Engineer: The target is a polysaccharide biosynthesis domain-containing protein: MSISDELGASELIAGGSVLSRPAEEFENDQTVEAMWAMKAFEHAEVYFNILCSVDPKILRLTPHDDSIYKTFREQFPELKIENIDEDEMKSKEGKDKWRPFCEQFKDVVEDYSFGTLLRIDSTGDYSEKNSTLVPRIQFYAIELARNREGYNDVVRSKYKPSKASS

The starting binder is a nanobody: DVQLVESGGGLVQAGGSLGLSCAASGTLSNLYIMGWYRQAPGKQREMVATSITSRITVYADSAKGRFTISRDNAKNTVYLQMNSLKPEDTAVYYCNYYSIGYGEPRQNYWGQGTQVTVSS

Computed backbone of the complex, before any changes:
Amino acid sequence: MSISDELGASELIAGGSVLSRPAEEFENDQTVEAMWAMKAFEHAEVYFNILCSVDPKILRLTPHDDSIYKTFREQFPELKIENIDEDEMKSKEGKDKWRPFCEQFKDVVEDYSFGTLLRIDSTGDYSEKNSTLVPRIQFYAIELARNREGYNDVVRSKYKPSKASS
Amino acid sequence: DVQLVESGGGLVQAGGSLGLSCAASGTLSNLYIMGWYRQAPGKQREMVATSITSRITVYADSAKGRFTISRDNAKNTVYLQMNSLKPEDTAVYYCNYYSIGYGEPRQNYWGQGTQVTVSS
């Protein structure tokens, strides 16, 4: 998995962020490799705080949300997203099914391949047991569907961020 | 507050193996990164291996295939198994703990370091 800057969610991660790129792109500073993991954590923090604060149905994650969601449900009409089957998704069969979807957005969504934390159970927070790492485009597909189909609605009543209450 | 206790460093012959451990204690987040960094004399500190969760790990190219990071969440302890050691692996190895809090300050703690010396 290649990890770099969070363009599709850059407003969510806040300004002043350090560049996150794969080690191959930062030729003389190996501490940069760990920075993409920290950026994924910071993105998850920002995103979860937003879920705690706003109605997820109005939330926009990319300029291409409608296309991503439509394509996702056309290709995965019955995929259960309230609780992700991580083993199935990471299996050879799961990856083979997701690859065509992700590749459709390669030239459309600039951050499509960024490493991104995804909650396994949509009713929980980002905990050690409830987090997995996926390409950003896969995160967009699942979270847009969770937002539009009501699976993220409970977060705002269940969790309270430091800056806002629901 | 988070406290880190490292152990396992020492002197080893080239080609040998060495295991490091780092136990975290105190008020820990429910999601935290732990990792191993190293610093040789005159060099910048560099990442060796990072455990984002017990199931998700990242390795520096120099460590891939030789080093294995693992994590015991019941003990809040991270381990680094180093095999096929080379003289260029000689460094002080530091444990790192990084977490974010929702409404709390980010936490970034470092251990005191443990010396690993690989003789030729």
């Amino acid at each position: 998995m290649s990890i770099s800057d969070e363009l599709g969610a850059s407003e969510l991660i806040a300004g002043g962020s350090v560049l996150s790129r794969p080690a191959e792109e930062f030729e003389n500073d190996q501490t940069v490799e760990a920075m993409w993991a920290m950026k994924a954590f910071e993105h998850a923090e920002v995103y979860f705080n937003i879920l705690c604060s706003v109605d997820p149905k109005i939330l926009r994650l990319t300029p291409h949300d409608d296309s991503i969601y439509k394509t996702f449900r056309e290709q995965f009409p019955e995929l259960k997203i309230e609780n992700i089957d991580e083993d199935e998704m990471k299996s050879k069969e799961g990856k083979d099914k997701w690859r065509p979807f992700c590749e459709q957005f390669k030239d459309v969504v600039e951050d499509y391949s960024f490493g991104t934390l995804l909650r396994i159970d949509s009713t929980g927070d980002y905990s050690e047991k409830n987090s997995t790492l996926v390409p950003r485009i896969q995160f967009y597909a699942i979270e847009l569907a969770r937002n539009r189909e009501g699976y993220n609605d409970v977060v705002r009543s269940k969790y309270k961020p430091s800056k806002a209450s629901s | 507050d988070v406290q880190l206790v490292e152990s396992g460093g020492g002197l080893v012959q080239a080609g040998g193996s060495l295991g490091l451990s780092c136990a975290a204690s105190g008020t820990l987040s429910n999601l935290y990164i732990m990792g191993w960094y190293r610093q040789a004399p005159g060099k910048q500190r560099e990442m060796v291996a990072t455990s984002i969760t017990s199931r998700i790990t990242v390795y520096a190219d120099s460590a891939k295939g030789r080093f294995t990071i693992s994590r015991d969440n019941a003990k809040n302890t991270v381990y680094l198994q180093m095999n096929s050691l080379k003289p260029e692996d000689t460094a002080v190895y530091y444990c790192n703990y990084y977490s974010i809090g929702y409404g709390e300050p980010r936490q970034n703690y470092w251990g005191q370091g443990t010396q690993v010396t690989v003789s030729s």

How does it sit?

Analyst: Numbering each chain sequentially, the binder's L31, I33, I52 and I100 gather around F41 on a target helix. CDR1 and CDR2 also meet the target's D125–E128 loop, while CDR3 faces its acidic E42 and E45. All structures and binding changes here are computed, not measured.

Engineer: What does the trial of T53S+Y98F do?

Analyst: It ranks worse. In CDR2, S53 still touches the target's E128. In CDR3, F98 gains contact with F41 but lacks the hydroxyl that bonded to E42, and the pose shifts. Either swap could be responsible.

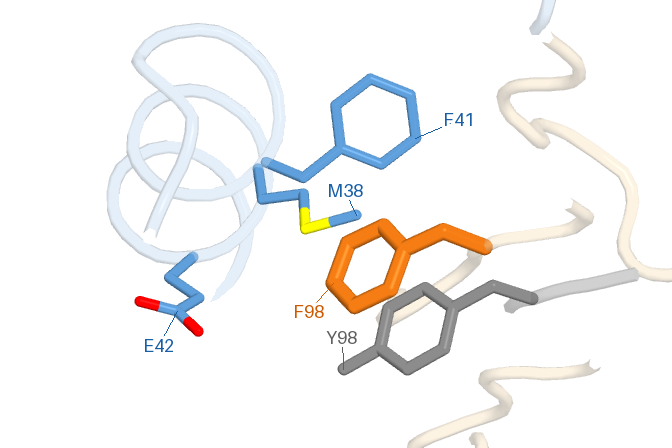
Y98F beside target M38, F41 and E42, with the old side chain gray, the new orange and the target blue. Throughout, dashed lines are the polar contacts of just the one model drawn; only those that persist from model to model count as bonds in the text.

Engineer: And I33V+R55Q?

Analyst: Predicted affinity falls sharply, and no reliable pose emerges. Valine shortens a side chain resting on target A37, M38 and F41, while glutamine cannot keep R55's salt bridge to target E86.

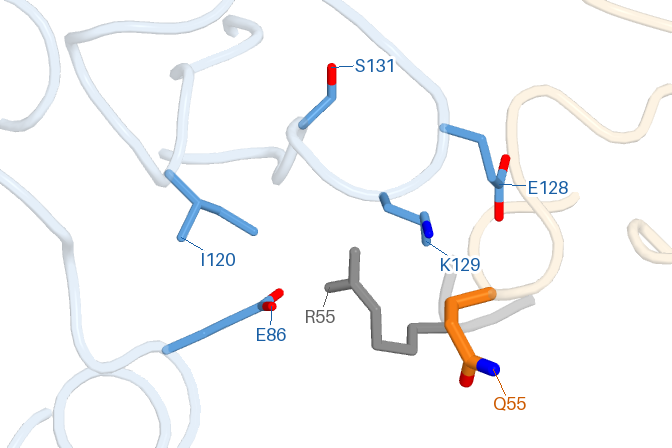
R55Q with target E86, E128 and S131.

Engineer: What about Y32E in CDR1?

Analyst: It ranks worse, with an uncertain pose. Y32 only grazes the target's F41, so its contacts explain little.

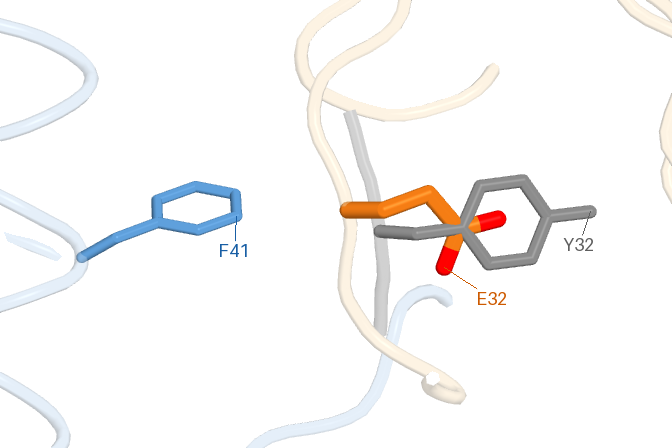
Y32E with target F41.

Engineer: Y59W+I100L?

Analyst: Predicted affinity falls. Y59 only brushes target E33, and W59 finds no stable partner. L100 keeps isoleucine's contacts with F41 and E45, leaving the cause unclear.

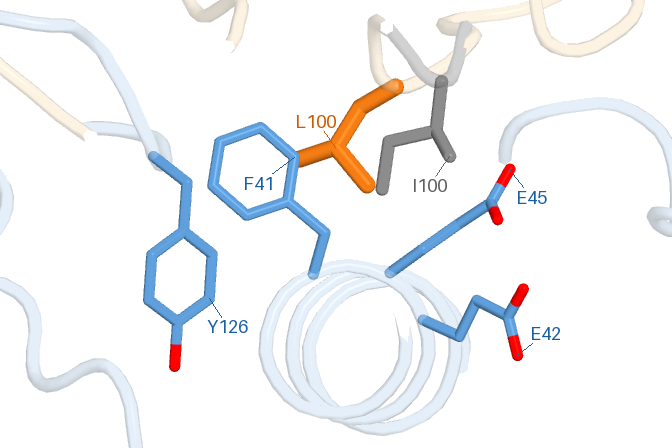
I100L with target F41, E45 and Y126.

Engineer: What happens with R55T alone?

Analyst: It ranks far worse, and the binder has no dependable placement. Arginine pairs with target E86 and hydrogen-bonds to the backbone of E128 and S131. Threonine probably lacks both the reach and the charge for this.

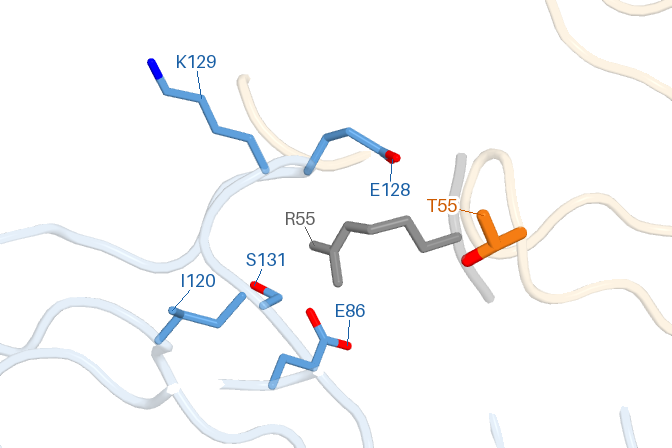
R55T with target E86, E128 and S131.

Engineer: How about T53Y+Y98V?

Analyst: A large fall in predicted affinity follows, with no convincing pose. Tyrosine may crowd the spot where T53 meets target E128, and valine cannot reproduce Y98's bond to E42.

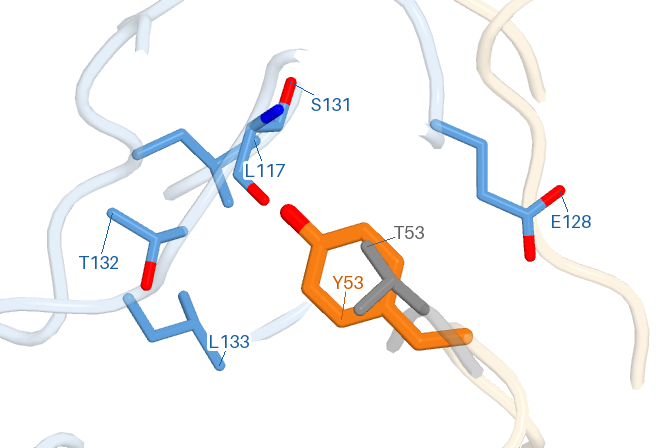
T53Y with target L117, E128 and L133.

Engineer: R55I+Y59N?

Analyst: The pair ranks far worse and yields no trustworthy pose. Y59 has little contact to lose, whereas isoleucine removes the charge facing target E86. The R55T trial suggests that losing arginine is enough.

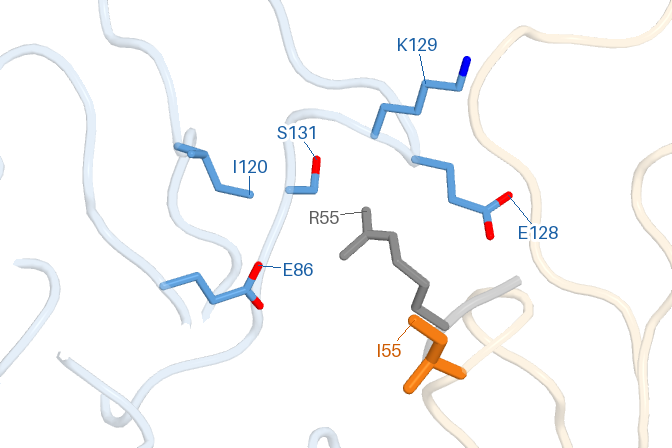
R55I with target E86, E128 and S131.

Engineer: What does V58S do in CDR2?

Analyst: Predicted affinity rises, making this the current lead. Valine has no lasting target contact, and serine just skims the target's E33. A small polar residue may suit that acidic neighbour, though such faint contact hardly explains the gain.

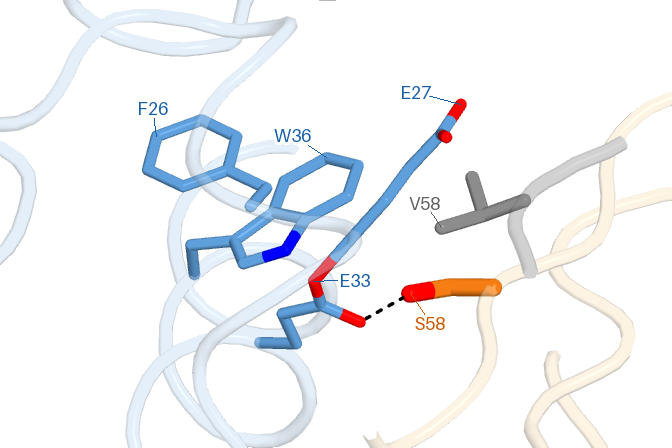
V58S with target E33 and W36.

Engineer: And T57I+G101D on that background?

Analyst: It ranks far worse than the current lead, with no settled pose. T57 has no regular partner, and G101 lightly touches target E45. Aspartate might be repelled there, but the two swaps are not separated.

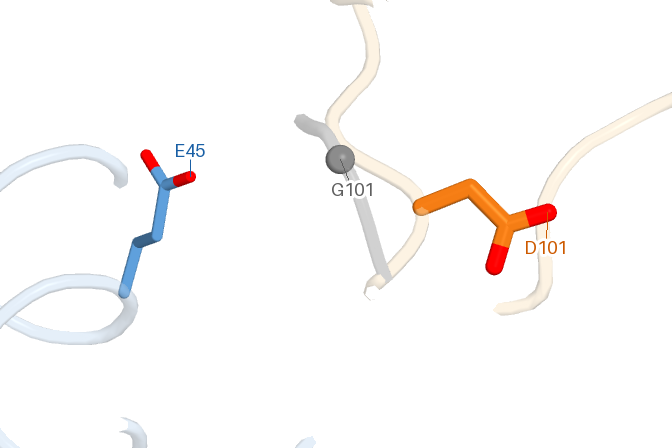
G101D with target E45.

Engineer: Y98R+I100M in CDR3?

Analyst: Predicted affinity rises steeply, and both swaps join the current lead. R98 trades tyrosine's contacts with target M38 and E42 for packing on F41 and a salt bridge to E45. Flexible M100 keeps F41 and E45 and also reaches A44 and Y126. The pose shifts, giving up some framework contacts while the binder's G101 backbone bonds to target N49. Better charge pairing and broader packing could both contribute.

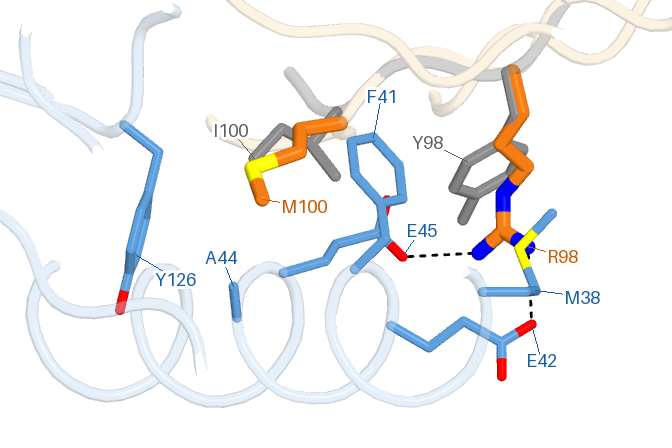
Y98R+I100M with target F41, A44, E45 and Y126, the old binder overlaid on the new pose.

Engineer: What about N30K in CDR1?

Analyst: It ranks about the same, so N30 stays. A salt bridge replaces the hydrogen bond to target D125, and a backbone bond to E128 forms, but the binder's R98 loses contact with F41. These may cancel out.

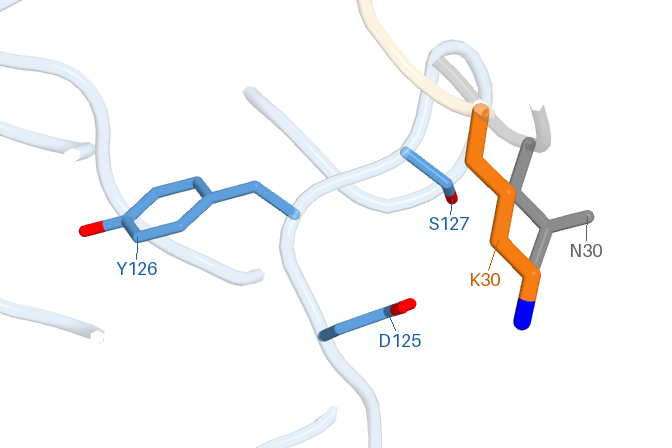
N30K with target D125, Y126 and S127.

Engineer: I52V+S54H?

Analyst: This pair ranks worse. H54 hydrogen-bonds to target E128, which serine now only brushes, but the shorter V52 keeps just A37 and loses F41 and L117. The lost hydrophobic packing may outweigh the polar gain.

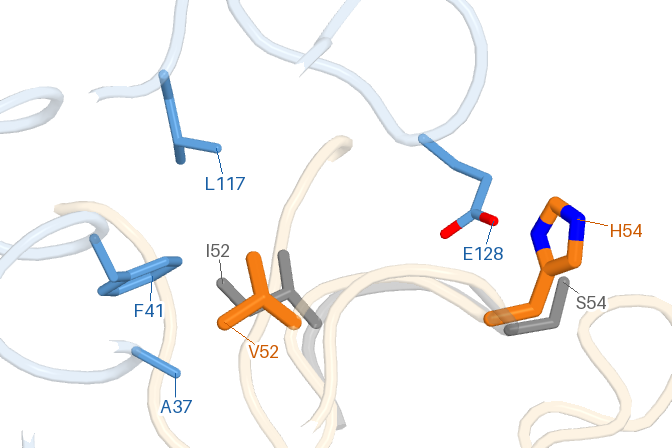
I52V+S54H with target A37, F41, L117 and E128.

Engineer: How does G101D+Y102Q fare?

Analyst: Predicted affinity rises, and this becomes the current lead. D101 retains the backbone bonds to target E45 and N49 and adds a hydrogen bond to S162. Q102 stays against F48 and D125 but exchanges tyrosine's bond to D125 for one to the Y126 backbone. G101D also appeared in a losing trial, so its value may depend on its partner swap or the shifted pose.

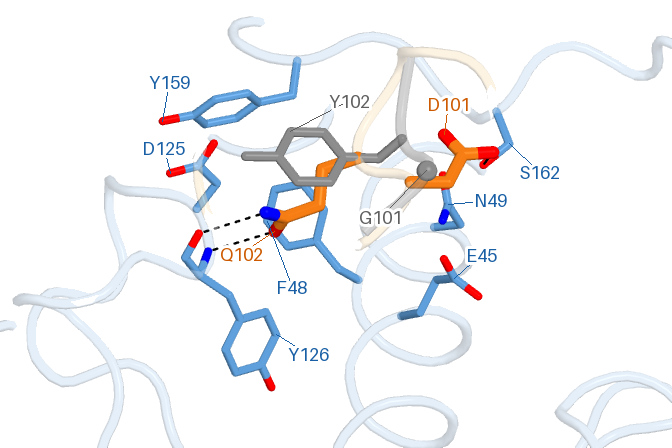
G101D+Y102Q with target E45, F48, N49, Y126 and S162.

Engineer: And I33V by itself?

Analyst: It ranks far worse. Valine keeps target M38 and F41 but no longer reaches A37, and the binder's R98 slips off F41. One carbon fewer apparently loosens the packing against the helix.

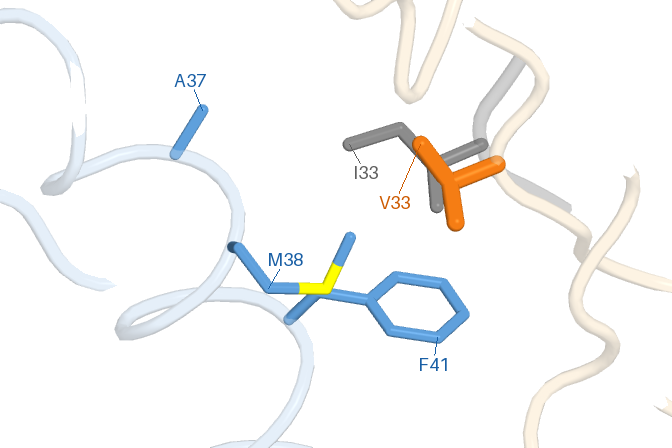
I33V with target A37, M38 and F41.

Engineer: N30D+I33T?

Analyst: Predicted affinity falls. D30 replaces a hydrogen bond with a like charge beside target D125. T33 loses A37, and the binder's R98 leaves F41 and E45 for E42. The contacts do not explain why this costs less than I33V alone.

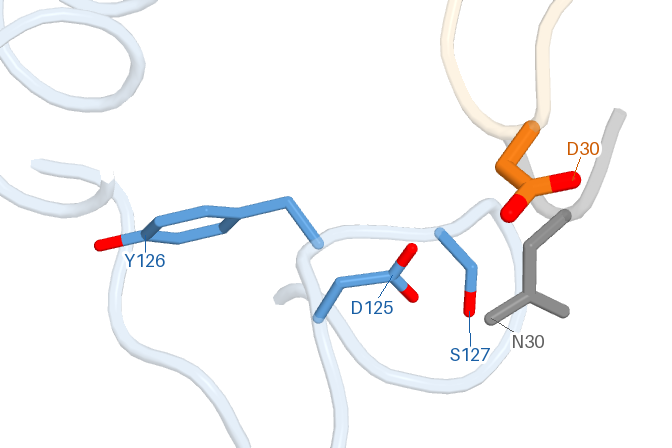
N30D with target D125, Y126 and S127.

Engineer: What about N30Y+I33V?

Analyst: It ranks far worse, without a credible pose. A bulky ring replaces the amide bonded to target D125, but I33V is already costly alone, so tyrosine's share is unknown.

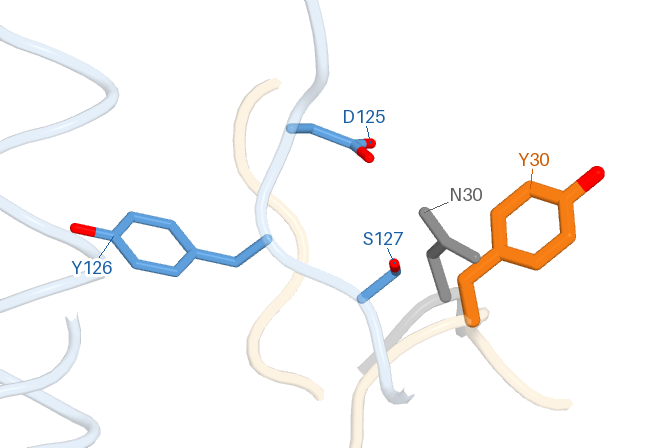
N30Y with target D125, Y126 and S127, the variant overlaid on the earlier pose.

Engineer: L31I+R98D?

Analyst: Predicted affinity falls a long way, and the pose is unresolved. Aspartate puts a negative charge where R98 pairs with target E45, which probably repels. Isoleucine's different branching could also disturb L31's fit against F41, Y126 and S127.

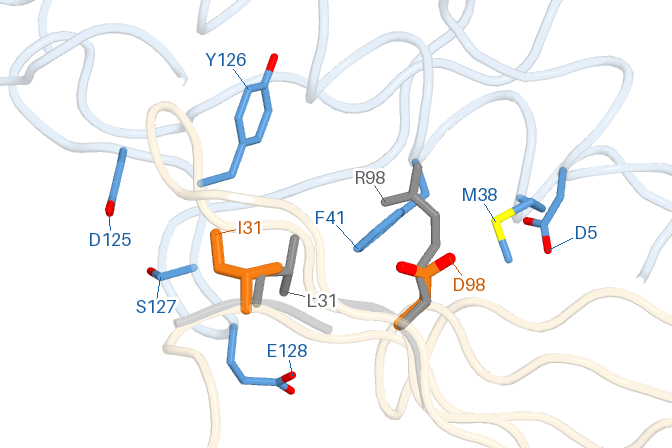
L31I+R98D with target M38, F41, Y126 and S127, the variant overlaid on the earlier pose.

Engineer: And I33V+Q102Y?

Analyst: This ranks far worse. V33 again loses target A37, and Y102 regains its bond to D125 while giving up Y126. Since I33V alone causes a large drop, this says little about glutamine's own worth.

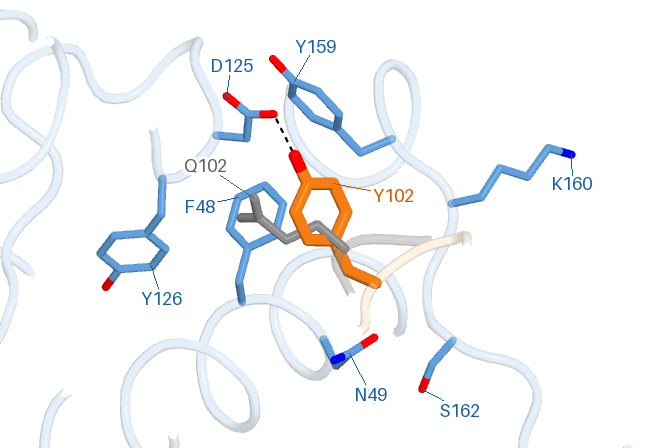
Q102Y with target F48, D125 and Y126.

Engineer: Which design comes out best overall?

Analyst: The one carrying V58S+Y98R+I100M+G101D+Y102Q: DVQLVESGGGLVQAGGSLGLSCAASGTLSNLYIMGWYRQAPGKQREMVATSITSRITSYADSAKGRFTISRDNAKNTVYLQMNSLKPEDTAVYYCNYRSMDQGEPRQNYWGQGTQVTVSS

It ranks far better than the start, with a confidently predicted interface. In this pose its S58 hydrogen-bonds to the target's A34 backbone and nestles against W36 and A37.

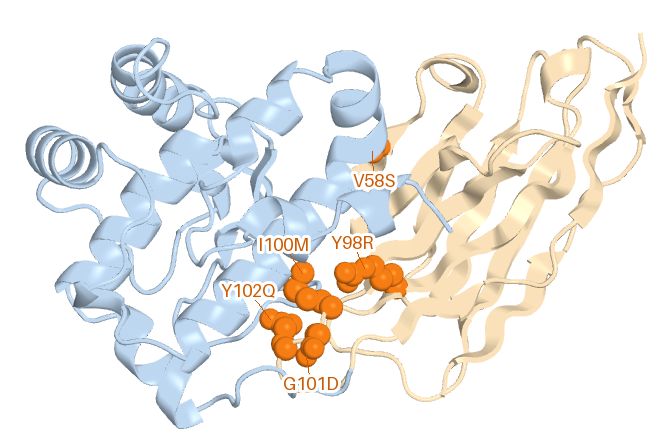
The whole final complex, target pale blue and binder pale orange, with side chains changed from the start as orange spheres.

Engineer: So what does this target want from a binder?

Analyst: The predictions favor close hydrophobic packing around the target's F41, supplied by the binder's L31, I33, I52 and M100. They favor arginines at binder positions 55 and 98, facing target E86 and E45. Around that core, they favor polar side chains: serine at 58, asparagine or lysine at 30, and D101 with Q102 reaching target S162 and Y126. The evidence for R98 with M100, and for D101 with Q102, comes only as pairs.

They argue most directly against shortening I33 or replacing R55, and against glutamate at 32. Paired swaps also caution against shortening I52, adding bulk at 53, or placing acids at 30 and 98, opposite the target's D125 and E45.